A tyrosine on one of the target's helices, flanked in sequence by a proline, stands out at this binding site. The target is a rubrerythrin diiron-binding domain-containing protein from a Candidatus Bathyarchaeota archaeon, and its partner is a 65-residue minibinder.

Target sequence: MKVITEWVRIELYCRDAYKRLASMTDNPYARSLFLWLSQACGSHAQYLKKALEILGWQFPQELSKPKKPSRLQSRQYGCDVEEVYWTAKEYLTLEEEMKKTYTVLSTQIDDPKARDILDQMVKEEEDHYRELSQLVQVFEQTYTNLKEEPSQEIVEVS

Starting binder: YEGLTFDEAAARVEELIDEDDPAGDDELVELITVMLPKVRSEEQRQRLIEIHIRLAARTLRRRRQ

The predicted pose of the binder on its target:
Amino acid sequence: MKVITEWVRIELYCRDAYKRLASMTDNPYARSLFLWLSQACGSHAQYLKKALEILGWQFPQELSKPKKPSRLQSRQYGCDVEEVYWTAKEYLTLEEEMKKTYTVLSTQIDDPKARDILDQMVKEEEDHYRELSQLVQVFEQTYTNLKEEPSQEIVEVS
Amino acid sequence: YEGLTFDEAAARVEELIDEDDPAGDDELVELITVMLPKVRSEEQRQRLIEIHIRLAARTLRRRRQ
Repeated sequence: MKVITEWVRIELYCRDAYKRLASMTDNPYARSLFLWLSQACGSHAQYLKKALEILGWQFPQELSKPKKPSRLQSRQYGCDVEEVYWTAKEYLTLEEEMKKTYTVLSTQIDDPKARDILDQMVKEEEDHYRELSQLVQVFEQTYTNLKEEPSQEIVEVS
Repeated sequence: YEGLTFDEAAARVEELIDEDDPAGDDELVELITVMLPKVRSEEQRQRLIEIHIRLAARTLRRRRQ
């Protein structure tokens, strides 16, 4: 119960964070992906609340405020592209933690309706991780191209 | 746009990328949003990755102007 409650708050934080990331990029693909992930986090918060209700526990409304995950650290950068890239890369780790957490919870829950909710969320996290990972890869190519003199620091010779 | 298949939306996205008109960027966002939940095959995934690479290169060119 306490773990599910905490992850409701984390999903709400991620919803807001992905929406901010979408507003920071002028790449239509990245904007679409971040908006999609933002909506998914909002839906996941509602799914977790429903699982709590099925398990017989009322979720206190005043405790539904977004909570920044303690492991997630945003760095300050000189431009939006760097901030978007590094934030997205940190969120890859968080999406993997979500998948693992919801998988463990699904194996521990006896109620079949609550378990089905968590199992569906696990499948969605797999898709989200895959799409975000592909975005990070493309940003790594684009970020390297934005650095003015990265090729002069080539260390292949060493 | 919700009525388009992945392939129909992808084709329109590819046209908009070739046109390279900033006025089309809002349409690009809407079309790609339709495509993301409809990816079903590896071929569609590779097409989506290529679209992203083209848009990233376009963004870089525009920032250097």

All structures and binding changes here come from computational prediction, with nothing measured in the lab.

That tyrosine, target Tyr29, meets two binder helices. Binder helix 2 lies along target Pro28, Ser32 and Trp36, while helix 3 runs past target Glu131, Val138 and Thr142 and reaches Asp26. Each candidate makes one or more substitutions in the current lead, the best binder so far, and is compared with it. The starting binder is the first lead.

## Candidate 1

What does p.Leu28Tyr/p.Val29Ala/p.Leu60Lys do to binding strength?

Result: Predicted binding strength falls sharply, and the substitutions are dropped. In the current lead, binder Leu28 and Val29 both rest on target Pro28, while binder Leu60 has no steady partner. The candidate cannot be placed reliably on the target, and no single substitution can be blamed.

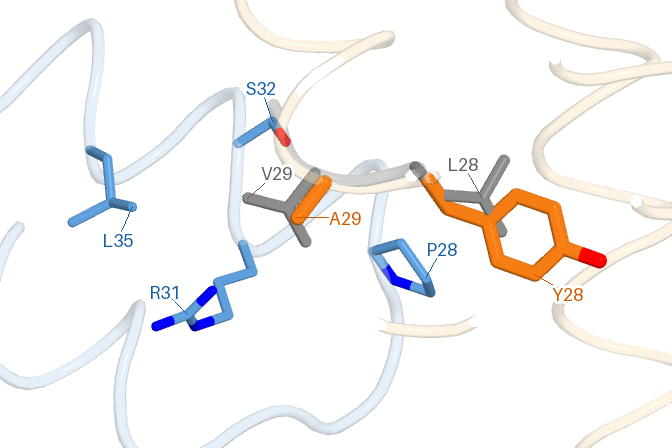
Substitutions p.Leu28Tyr/p.Val29Ala near target Pro28, Arg31 and Ser32, with old side chains gray, new ones orange and target residues blue. In every panel, a dashed line is a polar contact in that particular model; the discussion ignores those that don't recur across predictions.

## Candidate 2

Is the binder worse than the current lead after p.Leu60Phe?

Result: Yes, it is predicted to bind worse. On binder helix 3, phenylalanine reaches target Tyr143, whereas leucine makes no lasting contact. The added contact does not explain the decline, and Leu60 stays.

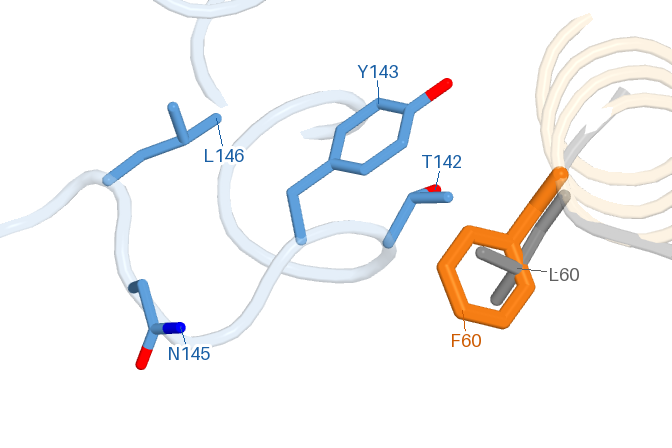
Substitution p.Leu60Phe with target Thr142, Tyr143 and Leu146.

## Candidate 3

Which way does affinity move with p.Val29Ala/p.Thr33Lys/p.Arg45Lys?

Result: Steeply downward, in the prediction. Beforehand, binder Val29 sits against target Pro28 and Arg31, binder Thr33 grazes target Ser32, and binder Arg45 forms a salt bridge with target Glu131. Afterward no dependable bound arrangement emerges, so the current lead stands. Candidate 1 shares p.Val29Ala, which casts suspicion on that substitution without isolating it.

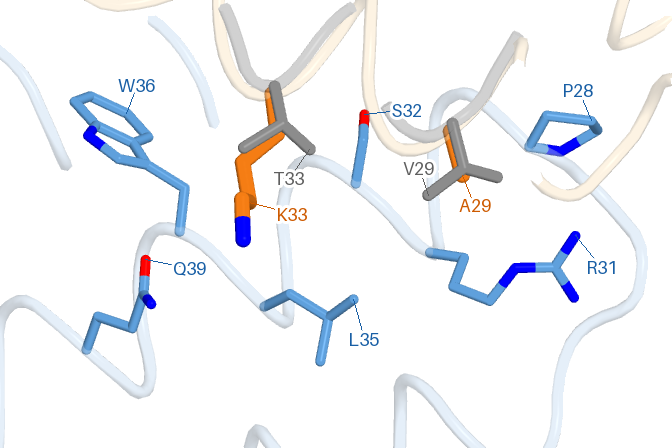
Substitutions p.Val29Ala/p.Thr33Lys beside target Pro28, Ser32 and Trp36.

## Candidate 4

How does p.Leu36Trp affect the strength of binding?

Result: Modelled binding weakens, so leucine is kept. Leu36, on binder helix 2, nestles against target Ser32, Leu33 and Trp36. Tryptophan keeps the last two, adds target Tyr29 and Glu131, and hydrogen-bonds to Ser32. Meanwhile, a backbone hydrogen bond with that serine passes from binder Val29 to Thr33, suggesting that the bulky ring shifts how the helix sits.

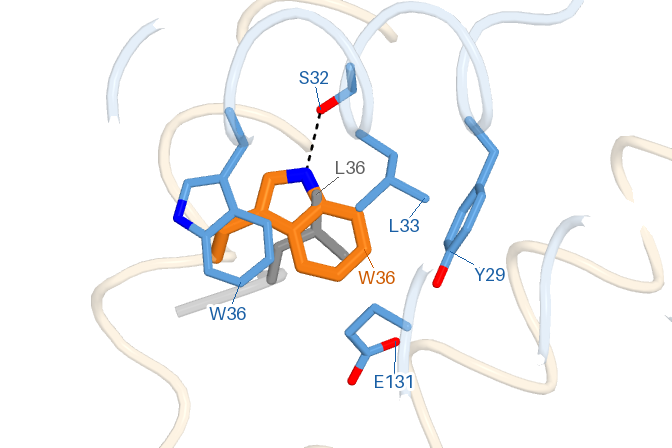
Substitution p.Leu36Trp among target Tyr29, Ser32, Leu33, Trp36 and Glu131.

## Candidate 5

Does p.Val29Leu make a poorer binder than the current lead?

Result: Yes, predicted binding is far worse, and valine stays. Leucine touches target Arg31 and Ser32 but gives up valine's contact with Pro28 and its backbone hydrogen bond to Ser32. Binder Asp25 also leaves target Pro28. Both side chains are hydrophobic, so shape probably matters: valine is shorter and branches closer to the backbone.

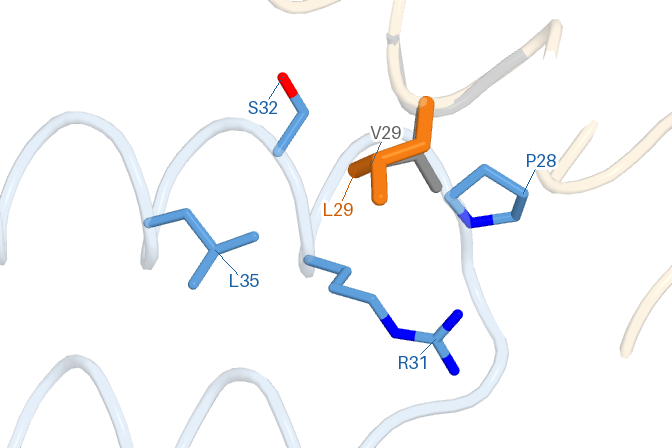
Substitution p.Val29Leu near target Pro28, Arg31 and Ser32.

## Candidate 6

In which direction does p.Leu60Gly take affinity for the target?

Result: Computed affinity goes down, and the candidate is set aside. Neither residue holds a steady target contact, and a new contact between binder His52 and target Phe139 does not account for the loss. Leucine favors a helix more than glycine or phenylalanine does, so it may help support binder helix 3.

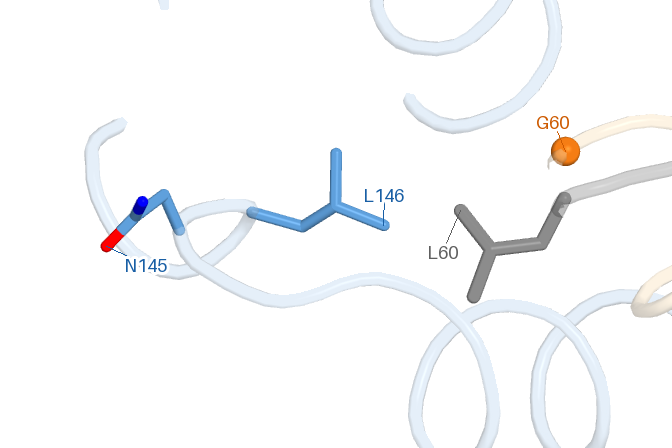
Substitution p.Leu60Gly with target Asn145 and Leu146.

## Candidate 7

What is the impact of p.Leu48Tyr on binding strength?

Result: Predicted strength drops a long way, so Leu48 remains. At this position on binder helix 3, both leucine and tyrosine lean on target Tyr29. The new side chain is flatter and carries a hydroxyl, but the contacts leave so large a loss unexplained.

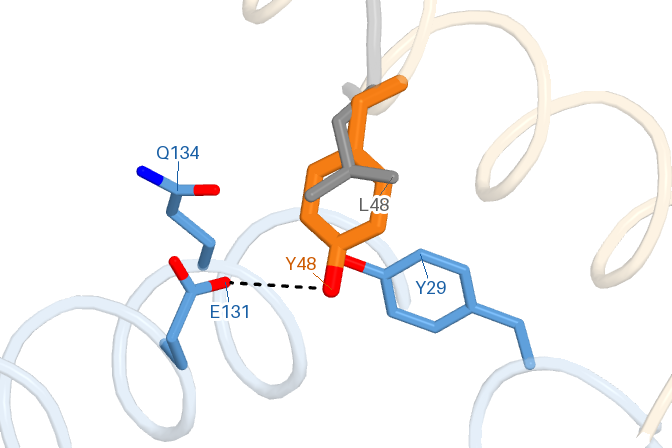
Substitution p.Leu48Tyr beside target Tyr29, Glu131 and Gln134.

## Candidate 8

Is binding any worse after p.Arg45Trp?

Result: No, it is expected to be about the same, and the current lead keeps arginine. Tryptophan still lies against target Arg130 and Gln134. It removes both the salt bridge to target Glu131 and a positive charge close to target Arg130, so lost attraction and relieved repulsion may roughly cancel.

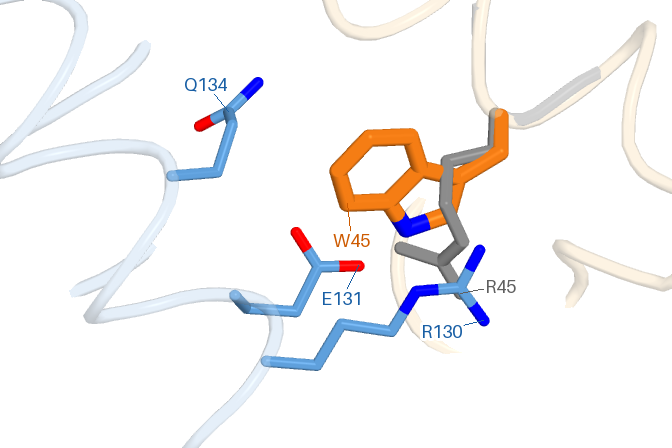
Substitution p.Arg45Trp near target Arg130, Glu131 and Gln134.

## Candidate 9

Where does affinity go with p.Thr59Val?

Result: Essentially nowhere, according to the prediction. Replacing threonine's hydroxyl with a methyl turns a glancing approach to target Asp26 and Asn27 into closer packing. These polar loop residues probably offer little reward for a hydrophobic group. The binder retains Thr59.

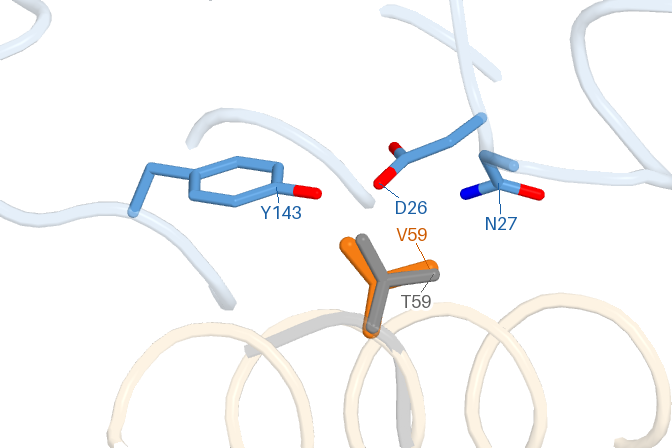
Substitution p.Thr59Val with target Asp26, Asn27 and Tyr143.

## Candidate 10

What effect does p.Leu48Trp/p.Ile53Tyr/p.Leu55Ile have on binding strength?

Result: Computed strength is about unchanged, and none of the three is adopted. Binder Trp48 exchanges packing against target Tyr29 for a hydrogen bond to Glu131. Binder Tyr53 keeps target Val138 and adds Gln141, while binder Ile55 preserves contact with target Pro28 and Tyr29. Elsewhere, binder Leu36 loses target Leu33. Gains and losses may offset one another, so no substitution is shown to be harmless alone.

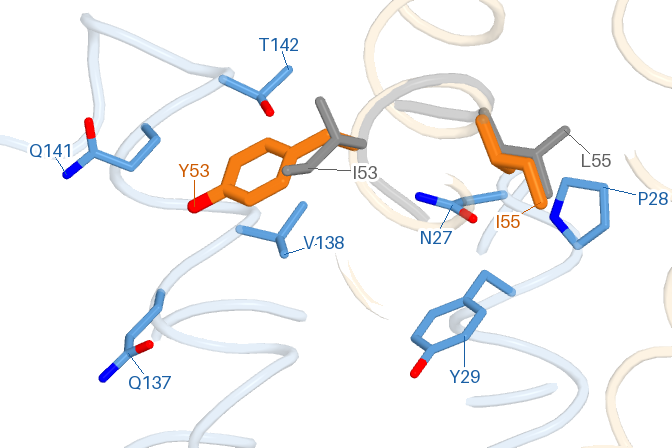
Substitutions p.Ile53Tyr/p.Leu55Ile near target Pro28, Tyr29, Val138 and Gln141.

## Candidate 11

Does p.His52Gln leave the binder worse off than the current lead?

Result: No, it is predicted to bind better and becomes the current lead. Histidine, on binder helix 3, touches target Tyr29, Leu135 and Val138. Glutamine loses Leu135, keeps the others and hydrogen-bonds to Tyr29. Its flexible amide may fit here more easily than a rigid ring. Farther along, binder Ala56 gains a backbone hydrogen bond to target Tyr143, and binder Arg58 and Arg63 reach target Pro28 and Val81, respectively. Binder Arg45 stops packing against target Arg130.

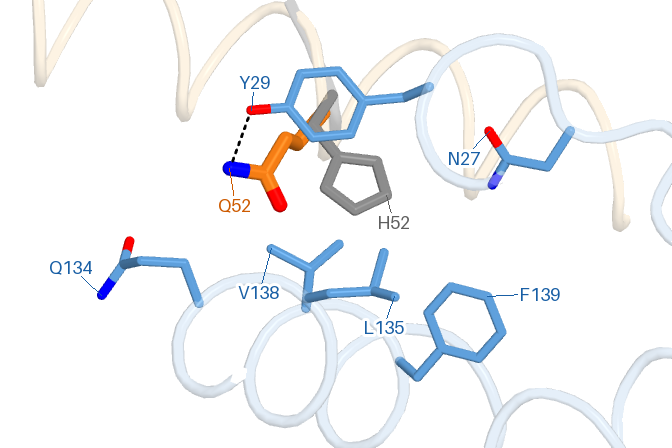
Substitution p.His52Gln among target Tyr29, Gln134, Leu135 and Val138.

## Candidate 12

Which way does p.Asp25Glu/p.Ile53Glu/p.Ala56Leu send affinity?

Result: Predicted affinity rises, and all three substitutions join Gln52 in the current lead. Binder Leu56 keeps target Thr142 and reaches Phe139, a natural partner for a hydrophobic side chain, though alanine's backbone hydrogen bond disappears. The glutamates make looser contact than their predecessors: binder Glu25 only brushes target Pro28, and binder Glu53 skims target Val138 and Gln141.

Binder Gln52 regains target Leu135 but loses its hydrogen bond to Tyr29, so that bond seems dispensable. Binder Leu60 picks up target Val81, and binder Arg58 leaves target Pro28. This candidate alone cannot say which substitution helps.

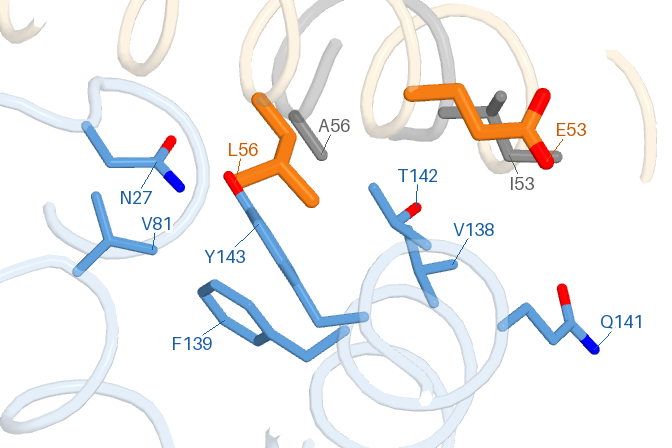
Substitutions p.Ile53Glu/p.Ala56Leu beside target Val138, Phe139, Gln141 and Thr142.

## Candidate 13

How does binding strength respond to p.Leu56Ala?

Result: Modelled strength decreases, so Leu56 stays. Alanine recovers the backbone hydrogen bond to target Tyr143 but no longer reaches Phe139. Binder Leu60 loses target Val81, and helix 2 reshuffles its contacts around target Pro28 and Ser32. Because both glutamates remain, this reversal isolates a benefit from leucine, probably its reach toward the target's phenylalanine ring.

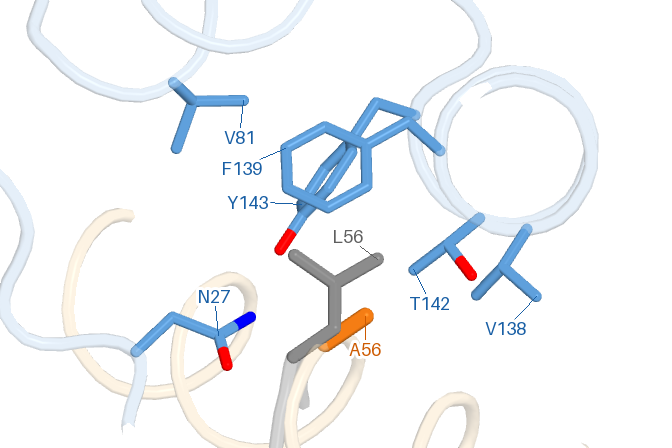
Substitution p.Leu56Ala with target Phe139, Thr142 and Tyr143.

## Candidate 14

Is the binder weaker than the current lead with p.Val29Ile/p.Arg45Ala/p.Leu60Pro?

Result: Yes, it is predicted to be much weaker and is discarded. In the current lead, binder Val29 meets target Pro28, Arg31 and Ser32, binder Arg45 pairs with target Glu131, and binder Leu60 touches target Val81 and Tyr143. The candidate's placement is too uncertain to read contacts from. Proline may disrupt helix 3 and isoleucine may crowd valine's spot, but the effects cannot be separated.

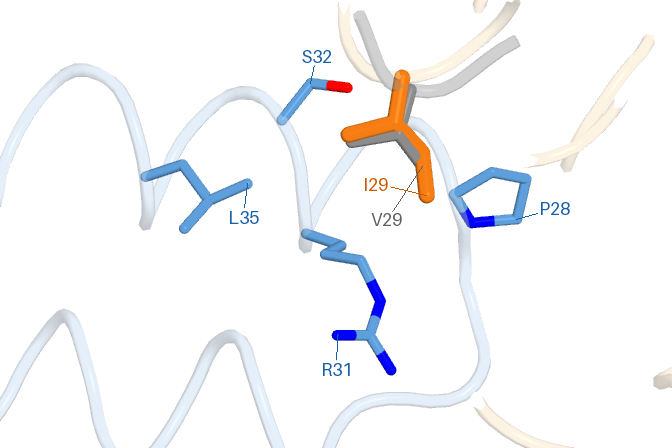
Substitution p.Val29Ile near target Pro28, Arg31 and Ser32.

## Candidate 15

In which direction does affinity shift with p.Val29Asp?

Result: Computed affinity moves far downward, and valine is retained. Aspartate forms a salt bridge with target Arg31 and keeps the backbone hydrogen bond to Ser32, but no longer packs against Pro28 or Ser32. Gains elsewhere, including a hydrogen bond from binder Gln52 to target Gln134, do not compensate. Leucine here also loses target Pro28, which suggests that this contact matters.

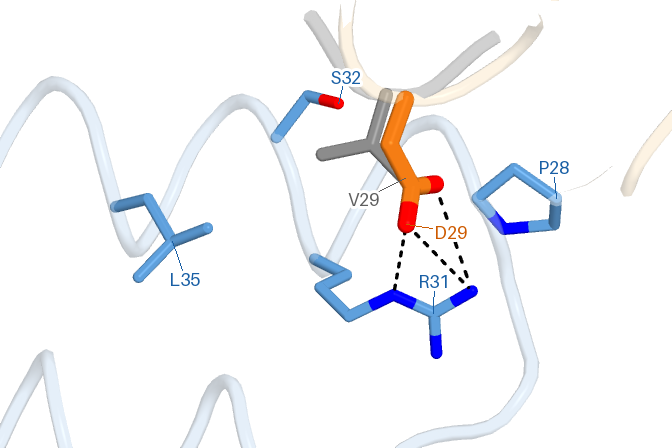
Substitution p.Val29Asp beside target Pro28, Arg31 and Ser32.

## Candidate 16

What happens to binding strength with p.Gln52Pro?

Result: It is predicted to fall greatly, so Gln52 stays. Proline retains target Tyr29 and Val138 but loses Leu135. Although some packing appears elsewhere, the salt bridge from binder Arg63 to target Asp26 breaks. Proline lacks the backbone hydrogen that helical bonding needs, so a distorted helix 3 could explain this distant loss.

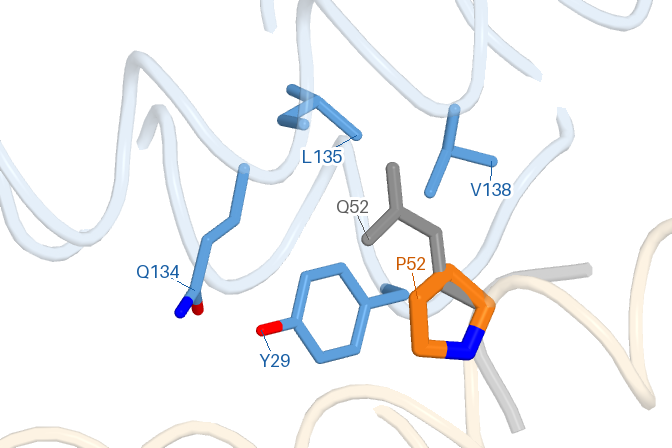
Substitution p.Gln52Pro among target Tyr29, Leu135 and Val138.

## Candidate 17

Does the binder fare worse than the current lead after p.Thr33Ile?

Result: No, it is predicted to bind better, and the substitution is kept. Threonine, on binder helix 2, only grazes target Ser32 and Trp36. Isoleucine settles against both and adds target Leu35, plausibly because a larger, nonpolar side chain covers the leucine and tryptophan better. Elsewhere, binder Arg45 regains target Arg130, and binder Leu60 loses target Val81.

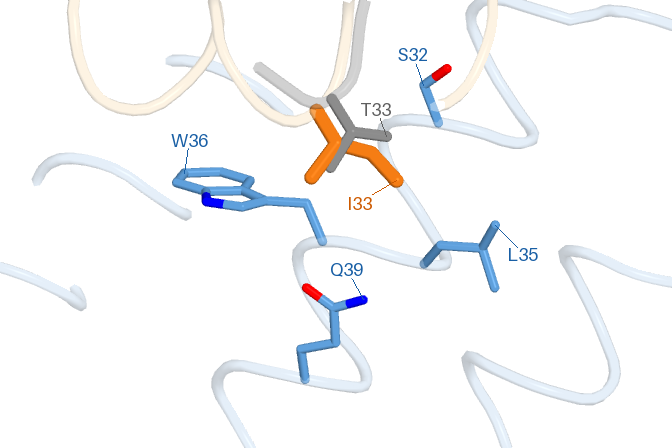
Substitution p.Thr33Ile with target Ser32, Leu35, Trp36 and Gln39.

## What the predictions favor

Candidate 17 is the best design overall. It carries p.Asp25Glu/p.Thr33Ile/p.His52Gln/p.Ile53Glu/p.Ala56Leu, has a confidently modelled interface, and is predicted to bind far better than the starting binder.

Final binder: YEGLTFDEAAARVEELIDEDDPAGEDELVELIIVMLPKVRSEEQRQRLIEIQERLLARTLRRRRQ

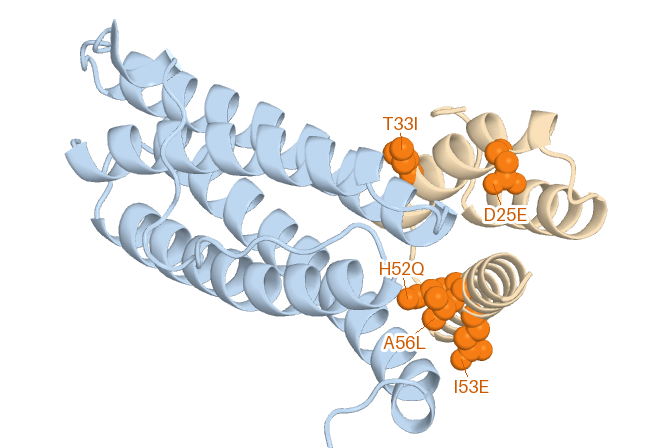
The whole final complex, with the target pale blue, the binder pale orange and side chains that differ from the start as orange spheres.

On binder helix 2, the predictions favor aliphatic side chains of closely matched size: valine at 29 against target Pro28, isoleucine at 33 over target Leu35 and Trp36, and leucine at 36 beside target Leu33. Binder Ile32, Leu48 and Leu55 gather around target Tyr29 from both helices.

On binder helix 3, they favor a flexible, polar glutamine at 52 among target Tyr29, Gln134, Leu135 and Val138, a leucine at 56 reaching target Phe139, and a leucine at 60. Binder Arg45 and Arg63 supply salt bridges to target Glu131 and Asp26, although tryptophan does about as well at 45 and position 63 is untested. The binder's glutamates at 25 and 53 have no demonstrated benefit of their own.

The predictions disfavor replacing binder Val29, or placing tryptophan at 36, tyrosine at 48, proline at 52, or glycine or phenylalanine at 60. An added salt bridge or aromatic contact appears to count for less on this target than side chains that fit while leaving both helices well seated.